# An antibody Fv against an Erwiniaceae PH domain-containing protein

An isoleucine on a β-strand sat at the centre of this site on the target, a PH domain-containing protein from Erwiniaceae. The antibody's CDR-H3 loop both covered its side chain and hydrogen-bonded to its backbone. All structures and outcomes here were computed, not measured.

Target sequence: MRKRIPVSSVPDEENESEWISLIQRIIPKIETELTGSLLWYSQNAQYVPGSVKIISVEQTEPSGYKMTYSFCWNVFNACLDIDADETTIQSVNFESRPDALIFDFIDTERAAAADEL

Starting Fv: VH: QVQLVESGGGVVRPGRSLRLSCAASGFTLSPKLMNWVRQAPGKGLEWVAYILNPEFDIYYRDSVKGRFTISRDDSKNTLYLQMNSLRTEDTAVYYCARMIFPTYNGGRIEVNDDVWGLGTTVTVSS VL: DIVMTQSPLSLSVTPGEPASISCRSSQSLLDILGLNYLDWYLQKPGHSPQLLIYLGSSRASGVPDRFSGSGSGTEYTLKISRVEAEDVGVYYCMQSKKPPYTFGQGTKLEIK

A model of the two together, with the target as the first chain:
């Protein structure tokens, strides 16, 4: 699934810290898609809200990037205990445009249907 | 050719400082899990520290925490280990290593190859 | 800290014979996604360590298929189906499940 996120400007291609800062501000808009892969492995896995951390952003081709990130989750989450039992590390590809970032997210609806067999 | 070259080792007295450098060529440091591993004479391997994201992904073994600082300079593509308050038990060959770092992307596992330098020797003796 | 325990600590093998090295961890190295964060290294005499096996069973690039890794959770095994003279050195298991990363004590492999 490709998701377009509007931005006012994009950093220079080689400025990783500015890329991380930009995407950090976008995280609330894409947090669900970034953490959707948990549904493939366990219905009982619970994402810890706000736990997405950007590890790196690297250019893989002209206007093409790979973001590596982590997030926390657990199997039985007590609402008052936000310590995650596990941290997972994932990557997502995105493309830059003058006015948008286009993320290439996993299609969780298709993957969930495949797991029902 | 992908390569790591350590430098800055030497002989020093206890309580002194050394700064180790690890120059990378053939790849960019910033997106990689970079490690220092040491080996005392005649002993096994001992992990020292790693850096991934310098803002929050830096870890040290307990015996060096507060004395050693791992860092990198992306403009020089160089990893550093600042070693303060050195002790005789810090005597070792110090290896710089890019270790494997598995990630999920689109439901599949991606890994890098690992790369080790040749090591630099640190001797702490009176 | 996760303690890594290797067995045996020394192994003497006739060329062409198999060898097996065990590694046990004090905590599970398996994550919920099914990855085993256990790596095997070989350090040949006078050389830097080199990765043989990662994630419990995957061979690193350029590693011969006579090397295999198996196990899950807290118990892992490195097997060499036919030992060759170039296999001499010290073998280490290492966990990368959580920092601090920890190595086993090492297993010295010698040729008879």
């Amino acid at each position: 699934m490709r998701k377009r996120i509007p931005v006012s400007s994009v950093p220079d291609e080689e400025n990783e810290s500015e890329w991380i800062s930009l995407i950090q501000r976008i995280i609330p808009k894409i947090e669900t898609e970034l953490t959707g892969s948990l549904l493939w492995y366990s219905q009982n896995a619970q994402y810890v809200p706000g736990s997405v951390k950007i590890i790196s952003v690297e250019q893989t081709e002209p206007s093409g990037y790979k973001m590596t990130y982590s997030f926390c989750w657990n199997v039985f989450n007590a609402c008052l205990d936000i310590d995650a039992d596990e941290t997972t590390i994932q990557s997502v590809n995105f493309e830059s445009r003058p006015d948008a970032l286009i993320f290439d997210f996993i299609d969780t609806e298709r993957a969930a249907a495949a797991d029902e067999l | 050719q992908v390569q790591l070259v350590e430098s800055g080792g030497g002989v020093v007295r206890p309580g002194r400082s050394l700064r180790l450098s690890c120059a990378a060529s053939g790849f960019t440091l910033s997106p990689k899990l970079m490690n220092w591993v040491r080996q005392a004479p005649g002993k096994g391997l001992e992990w020292v520290a790693y850096i991934l994201n310098p803002e929050f992904d830096i870890y040290y073994r307990d015996s060096v925490k507060g004395r050693f600082t791992i860092s990198r300079d992306d403009s020089k593509n160089t990893l550093y280990l600042q070693m303060n308050s050195l002790r005789t038990e810090d005597t070792a060959v110090y290896y710089c290593a890019r270790m494997i770092f598995p990630t999920y992307n689109g439901g599949r596992i991606e890994v890098n190859d690992d790369v080790w330098g040749l090591g630099t020797t640190v001797t702490v003796s009176s | 800290d996760i303690v890594m325990t290797q067995s045996p600590l020394s192994l003497s093998v006739t060329p062409g014979e198999p060898a097996s090295i065990s590694c046990r961890s004090s905590q599970s190295l398996l994550d919920i996604l099914g990855l085993n964060y256990l790596d095997w290294y070989l350090q040949k005499p006078g050389h830097s360590p080199q990765l043989l096996i990662y994630l419990g069973s995957s061979r690193a690039s350029g590693v011969p298929d006579r090397f295999s890794g198996s196990g899950s959770g807290t118990e892992y095994t490195l097997k060499i189906s036919r030992v060759e003279a170039e296999d001499v050195g010290v073998y280490y298991c290492m966990q990368s499940k959580k920092p601090p990363y920890t190595f086993g004590q090492g297993t010295k492999l010698e040729i008879k």

HC and LC mark the binder's heavy and light chains, and numbering runs sequentially along each chain. Each variant was built on the best design so far, the incumbent, and compared with it.

## CDR-H3 and the strand from Ile89 to Asn93

The first swap was HC G106A, at a CDR-H3 glycine that only grazed target Ser91 and Ile106. With it in place, the binder appeared to match the incumbent in predicted affinity. Alanine made the same faint contacts, suggesting that its methyl group found little to bury against. Glycine stayed.

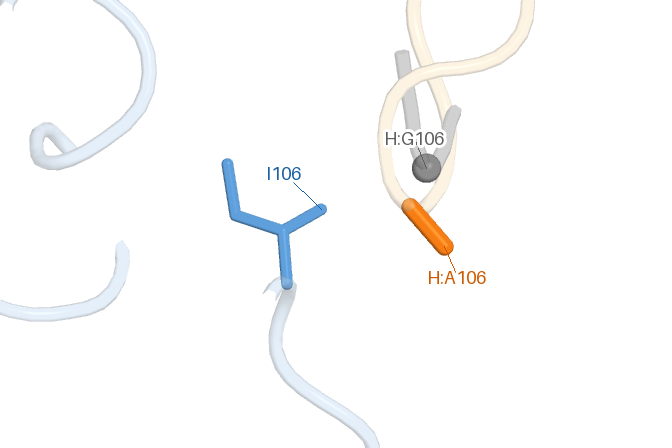
HC G106A beside target Ile106, with the old residue gray, the new one orange and the target blue. Throughout, dashed lines are the polar contacts of just the one model drawn; the discussion ignores those that don't recur across predictions.

HC T103Y + LC L33F replaced a CDR-H3 threonine that rested on target Ile89 and hydrogen-bonded to Ser91, and a CDR-L1 leucine lying against target Tyr41. Introducing the pair gave looser predicted binding, and it was dropped. The variant could not be placed reliably on the target. Either ring may have been too bulky, but their effects were not separated.

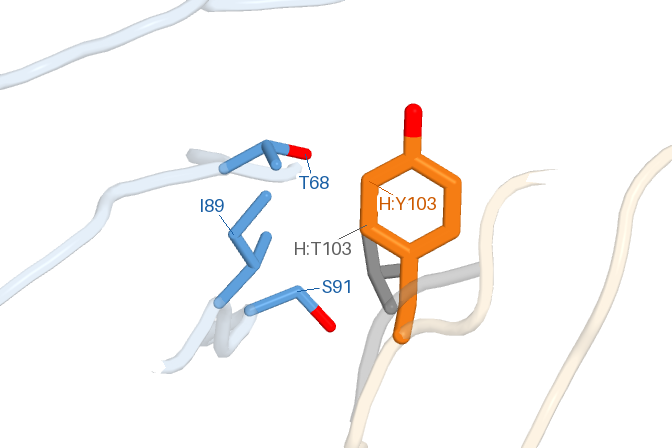
HC T103Y with target Thr68, Ile89 and Ser91.

HC N105H changed a CDR-H3 asparagine that leaned on target Ser91 and hydrogen-bonded to Asn93. Predicted affinity went sharply up, and the variant became the incumbent. Histidine gave up the Asn93 bond, hydrogen-bonded to both the backbone and side chain of Ser91, and packed against Val92. Its ring probably suited this strand by combining polar nitrogens with a flat packing face. Elsewhere, LC Ile32 reached target Val75, and HC Phe101 left target Thr68.

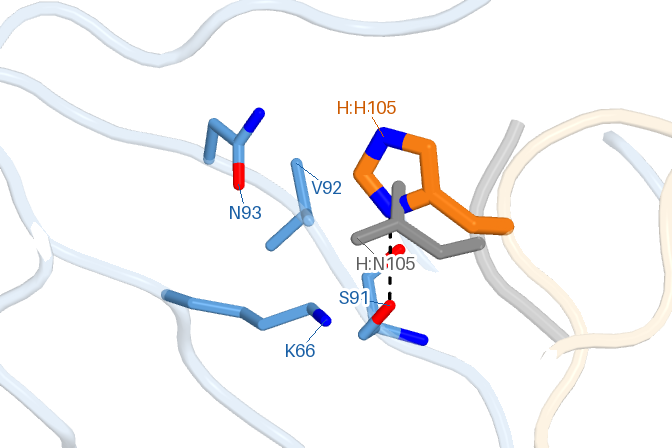
HC N105H with target Lys66, Ser91, Val92 and Asn93.

HC F56V + H105N shortened a CDR-H2 phenylalanine lying on target Lys53 and returned the histidine at target Ser91 and Val92 to asparagine. Modelling suggested that this greatly hindered recognition of the target, so the incumbent stood. No dependable bound structure emerged. Undoing the previous gain could account for the fall, leaving the effect of F56V unknown.

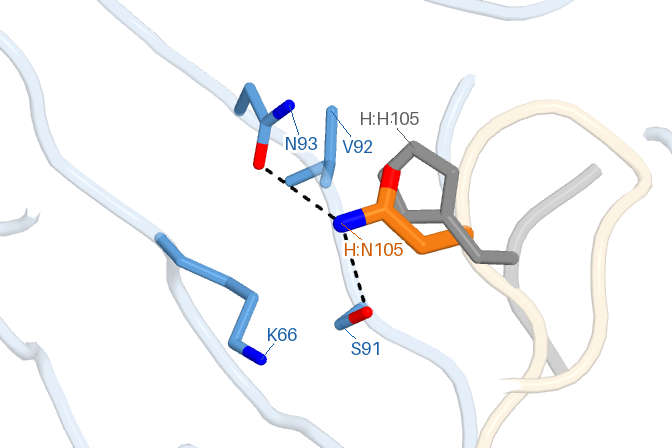
HC H105N with target Lys66, Ser91, Val92 and Asn93.

## The heavy-chain loops across the sheet

HC F101Y + P102L altered neighbours in CDR-H3, where phenylalanine packed against target Ile89 and proline merely brushed it. Set against the incumbent, the variant's predicted affinity came out behind, and neither swap was kept. The new residues touched Ile89 much as the old ones had, so the contacts did not explain the loss.

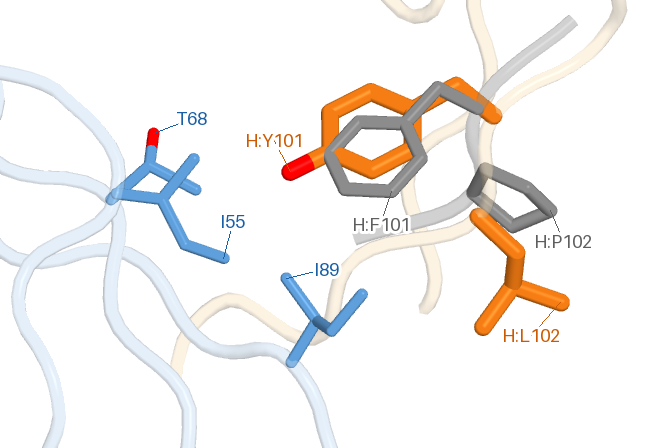
HC F101Y + P102L with target Ile55, Thr68 and Ile89.

HC P31N + Y104V replaced a CDR-H1 proline resting on target Glu58 and a CDR-H3 tyrosine set against target Tyr41, Thr88 and Gln90. The tyrosine's backbone also paired with those of target Ile89 and Ser91. Once both swaps were made, the binder was predicted to grip more loosely than the incumbent, which remained. HC Asn31 hydrogen-bonded to Glu58, while HC Val104 kept the backbone pairing and Gln90 but missed Tyr41 and Thr88. Lost aromatic packing was a plausible cause, though neither swap was tried alone.

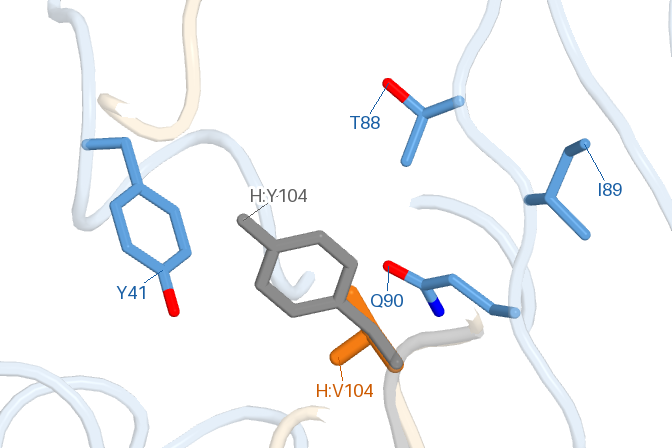
HC Y104V with target Tyr41, Thr88, Ile89 and Gln90.

HC D57Y + E110N exchanged a CDR-H2 aspartate that scarcely reached target Ile55 and a CDR-H3 glutamate salt-bridged to target Lys66. With these in place, the modelled binder appeared to underperform the incumbent by a wide margin and was set aside. Its position on the target was uncertain. Short, neutral asparagine could not have preserved the salt bridge, but the new tyrosine may also have contributed.

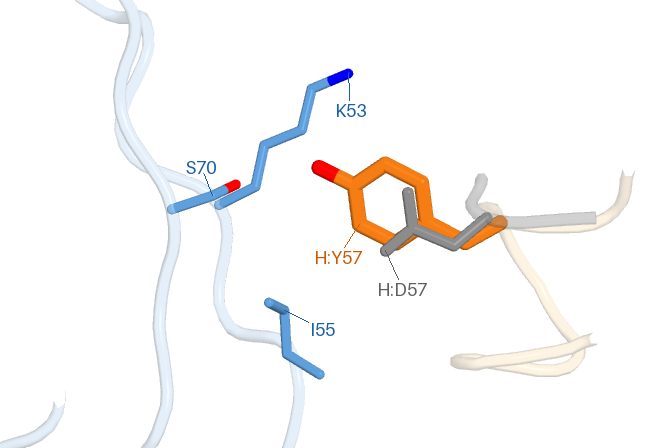
HC D57Y, laid onto the incumbent's pose, with target Lys53, Ile55 and Ser70.

## The surface around Tyr41, Gln90 and Glu86

HC Y104F removed only the hydroxyl from the ring that met target Tyr41, Thr88 and Gln90. Introducing it loosened predicted binding, so tyrosine was retained. Phenylalanine held the backbone pairing and the Gln90 contact but lost Tyr41 and Thr88. The hydroxyl may have helped seat the ring between the target's helix and strand, although it showed no hydrogen bond of its own.

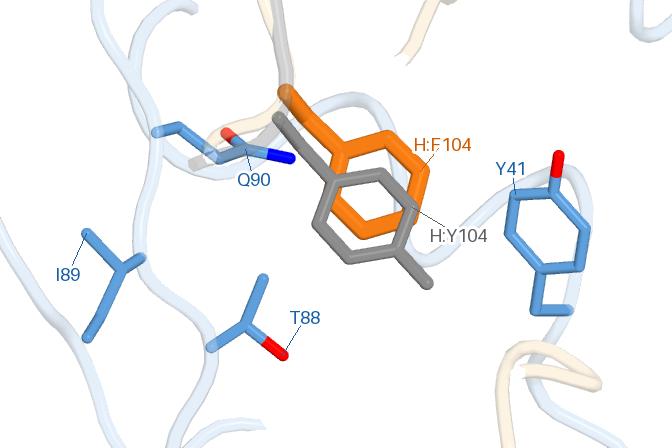
HC Y104F with target Tyr41, Thr88, Ile89 and Gln90.

HC T103V + Y104F combined that swap with a change to the adjacent threonine, which in the incumbent packed only against target Ile89. Predicted affinity stayed about flat, and the incumbent held. HC Val103 contacted target Thr68, Ile89, Gln90 and Ser91. HC Phe104 kept the backbone pairing and touched target Tyr41 and Gln90, though not Thr88. Since Y104F alone had been costly, valine appeared to offset it.

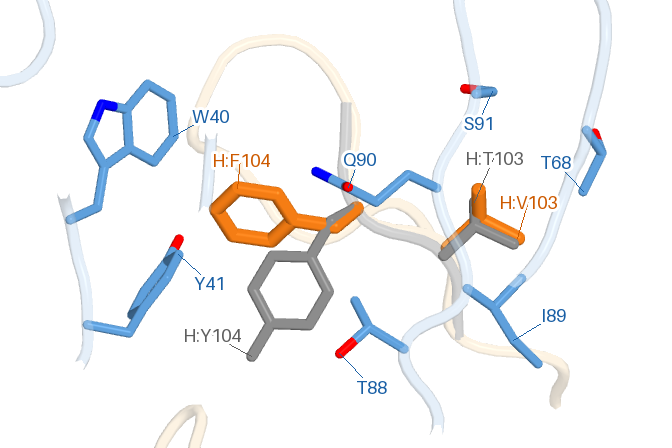
HC T103V + Y104F with target Trp40, Tyr41, Thr68 and Thr88 through Ser91.

HC T103V alone replaced the threonine on target Ile89 while leaving HC Tyr104 intact. Modelling suggested that it enhanced recognition, and it was carried forward. Valine again packed against target Thr68, Ile89, Gln90 and Ser91. With nearly the shape of threonine but a methyl in place of the hydroxyl, it was probably easier to bury there. The gain came despite LC Asp31 now lying near the like charge of target Glu86.

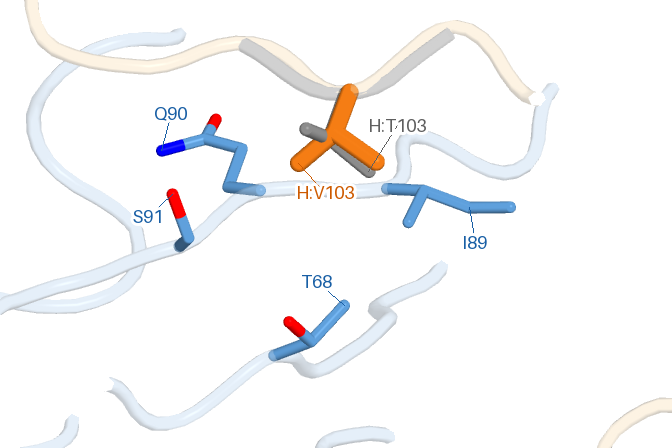
HC T103V with target Thr68, Ile89, Gln90 and Ser91.

LC K97R changed a CDR-L3 lysine that had bridged to target Glu86 in the starting design but had no stable partner in the incumbent. The variant's predicted affinity came out about even, and lysine stayed. Arginine did form a salt bridge with Glu86, but the cost of shedding water and fixing a flexible side chain may have cancelled the benefit.

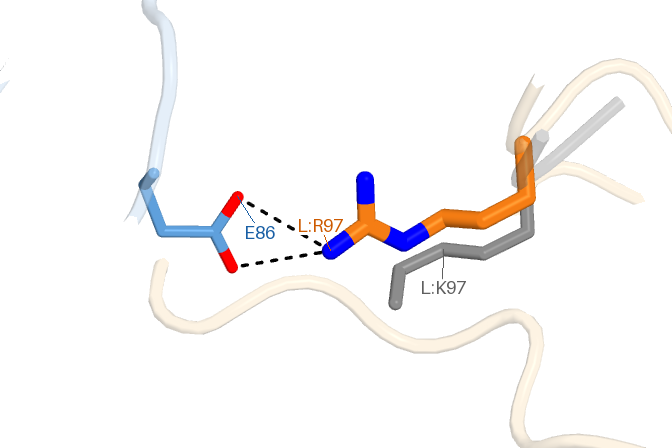
LC K97R with target Glu86.

HC Y104P replaced the tyrosine that packed against target Tyr41, Thr88 and Gln90 and paired with the strand's backbone. Once it was made, the binder was expected to grip far more loosely than the incumbent, and the swap was discarded. Proline only skimmed target Ile89, Gln90 and Ser91, and the backbone bonds disappeared. LC Ile32 shifted from target Val75 to Tyr41, and LC Lys97 regained target Glu86. Proline lacks an amide hydrogen and restricts the backbone, which likely broke the pairing that valine and phenylalanine had preserved.

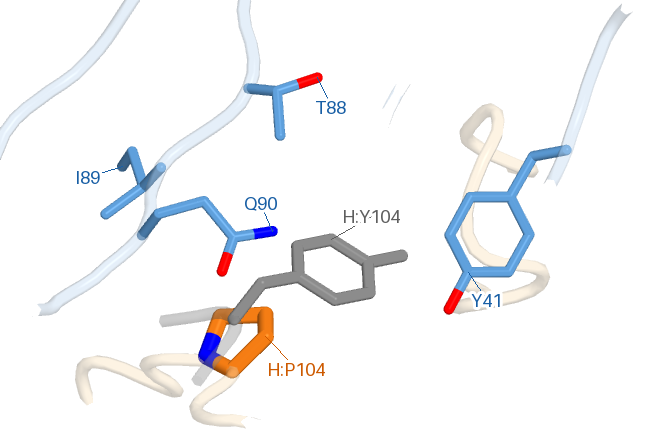
HC Y104P with target Tyr41, Thr88, Ile89 and Gln90.

## CDR-H1 and the neighbouring side of CDR-H3

HC P31G + F101L replaced the proline then lying on target Ser56 and Glu58 and the phenylalanine on target Ile89. With both in place, the modelled binder appeared to outbind the incumbent, and it took over. Leucine kept the Ile89 contact, glycine hardly reached target Ile55 and Ser56, and HC Asn53 lost its bond to the backbone of target Ile55. These contacts did not explain the gain, and neither swap could be credited alone.

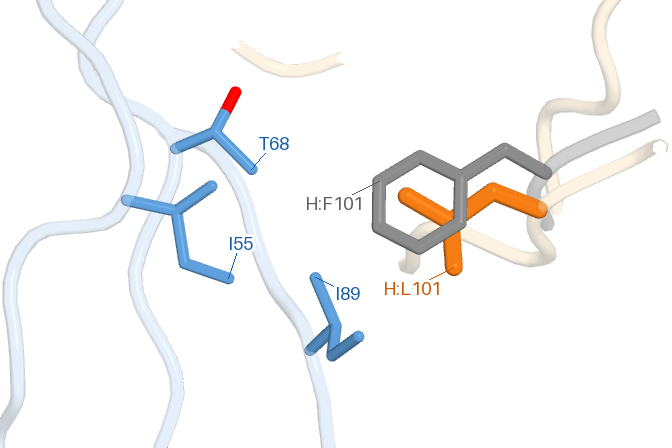
HC F101L with target Ile55, Thr68 and Ile89.

HC G31Y put a ring where glycine had lightly touched target Ile55 and Ser56. Introducing it gave looser predicted binding, so glycine remained. Tyrosine packed against target Glu16 and Ser56, and HC Asn53 recovered its Ile55 bond. However, HC Ser30 lost its hydrogen bond to Glu16, and HC Tyr104 left target Tyr41. The added bulk may have nudged the Fv away from more useful contacts.

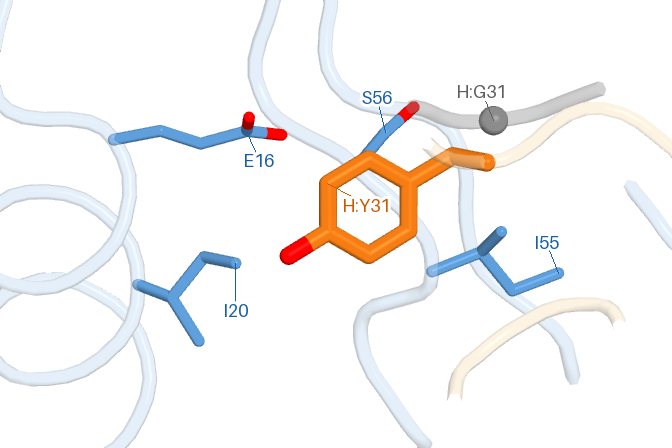
HC G31Y with target Glu16, Ile20, Ile55 and Ser56.

## The whole interface

The best design carried HC P31G + F101L + T103V + N105H with an unchanged LC. It was predicted to bind far better than the start, through a confidently modelled interface.

Final Fv: VH: QVQLVESGGGVVRPGRSLRLSCAASGFTLSGKLMNWVRQAPGKGLEWVAYILNPEFDIYYRDSVKGRFTISRDDSKNTLYLQMNSLRTEDTAVYYCARMILPVYHGGRIEVNDDVWGLGTTVTVSS VL: DIVMTQSPLSLSVTPGEPASISCRSSQSLLDILGLNYLDWYLQKPGHSPQLLIYLGSSRASGVPDRFSGSGSGTEYTLKISRVEAEDVGVYYCMQSKKPPYTFGQGTKLEIK

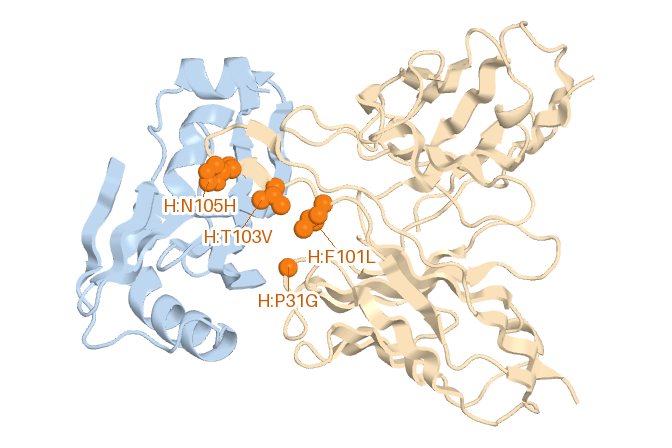
The final complex, with the target pale blue, the binder pale orange and side chains that differ from the start as orange spheres.

Above all, the predictions favored a CDR-H3 fitted along target Thr88 to Val92. That meant a small, nonpolar valine at HC 103, a tyrosine at HC 104 pairing with the strand and reaching target Tyr41, and a histidine at HC 105 bonding to target Ser91. Hydrophobic leucine at HC 101 and glycine at HC 31 were favored as a pair.

Around that core, the best model retained HC Glu110 against target Lys66, and HC Ser30 and Asn53 hydrogen-bonded to target Glu16 and the Ile54 backbone. Nonpolar HC Leu52 and Phe56 covered target Ile55 and Lys53, while LC Ile32 and Leu33 met target Trp73. None of these supporting positions was varied alone.

The predictions disfavored proline or phenylalanine at HC 104, asparagine at HC 105 and tyrosine at HC 31. Tyrosine at HC 103 and loss of the HC 110 charge were suspect only from paired swaps. An added contact at the rim, even a salt bridge, was not enough by itself to raise predicted affinity.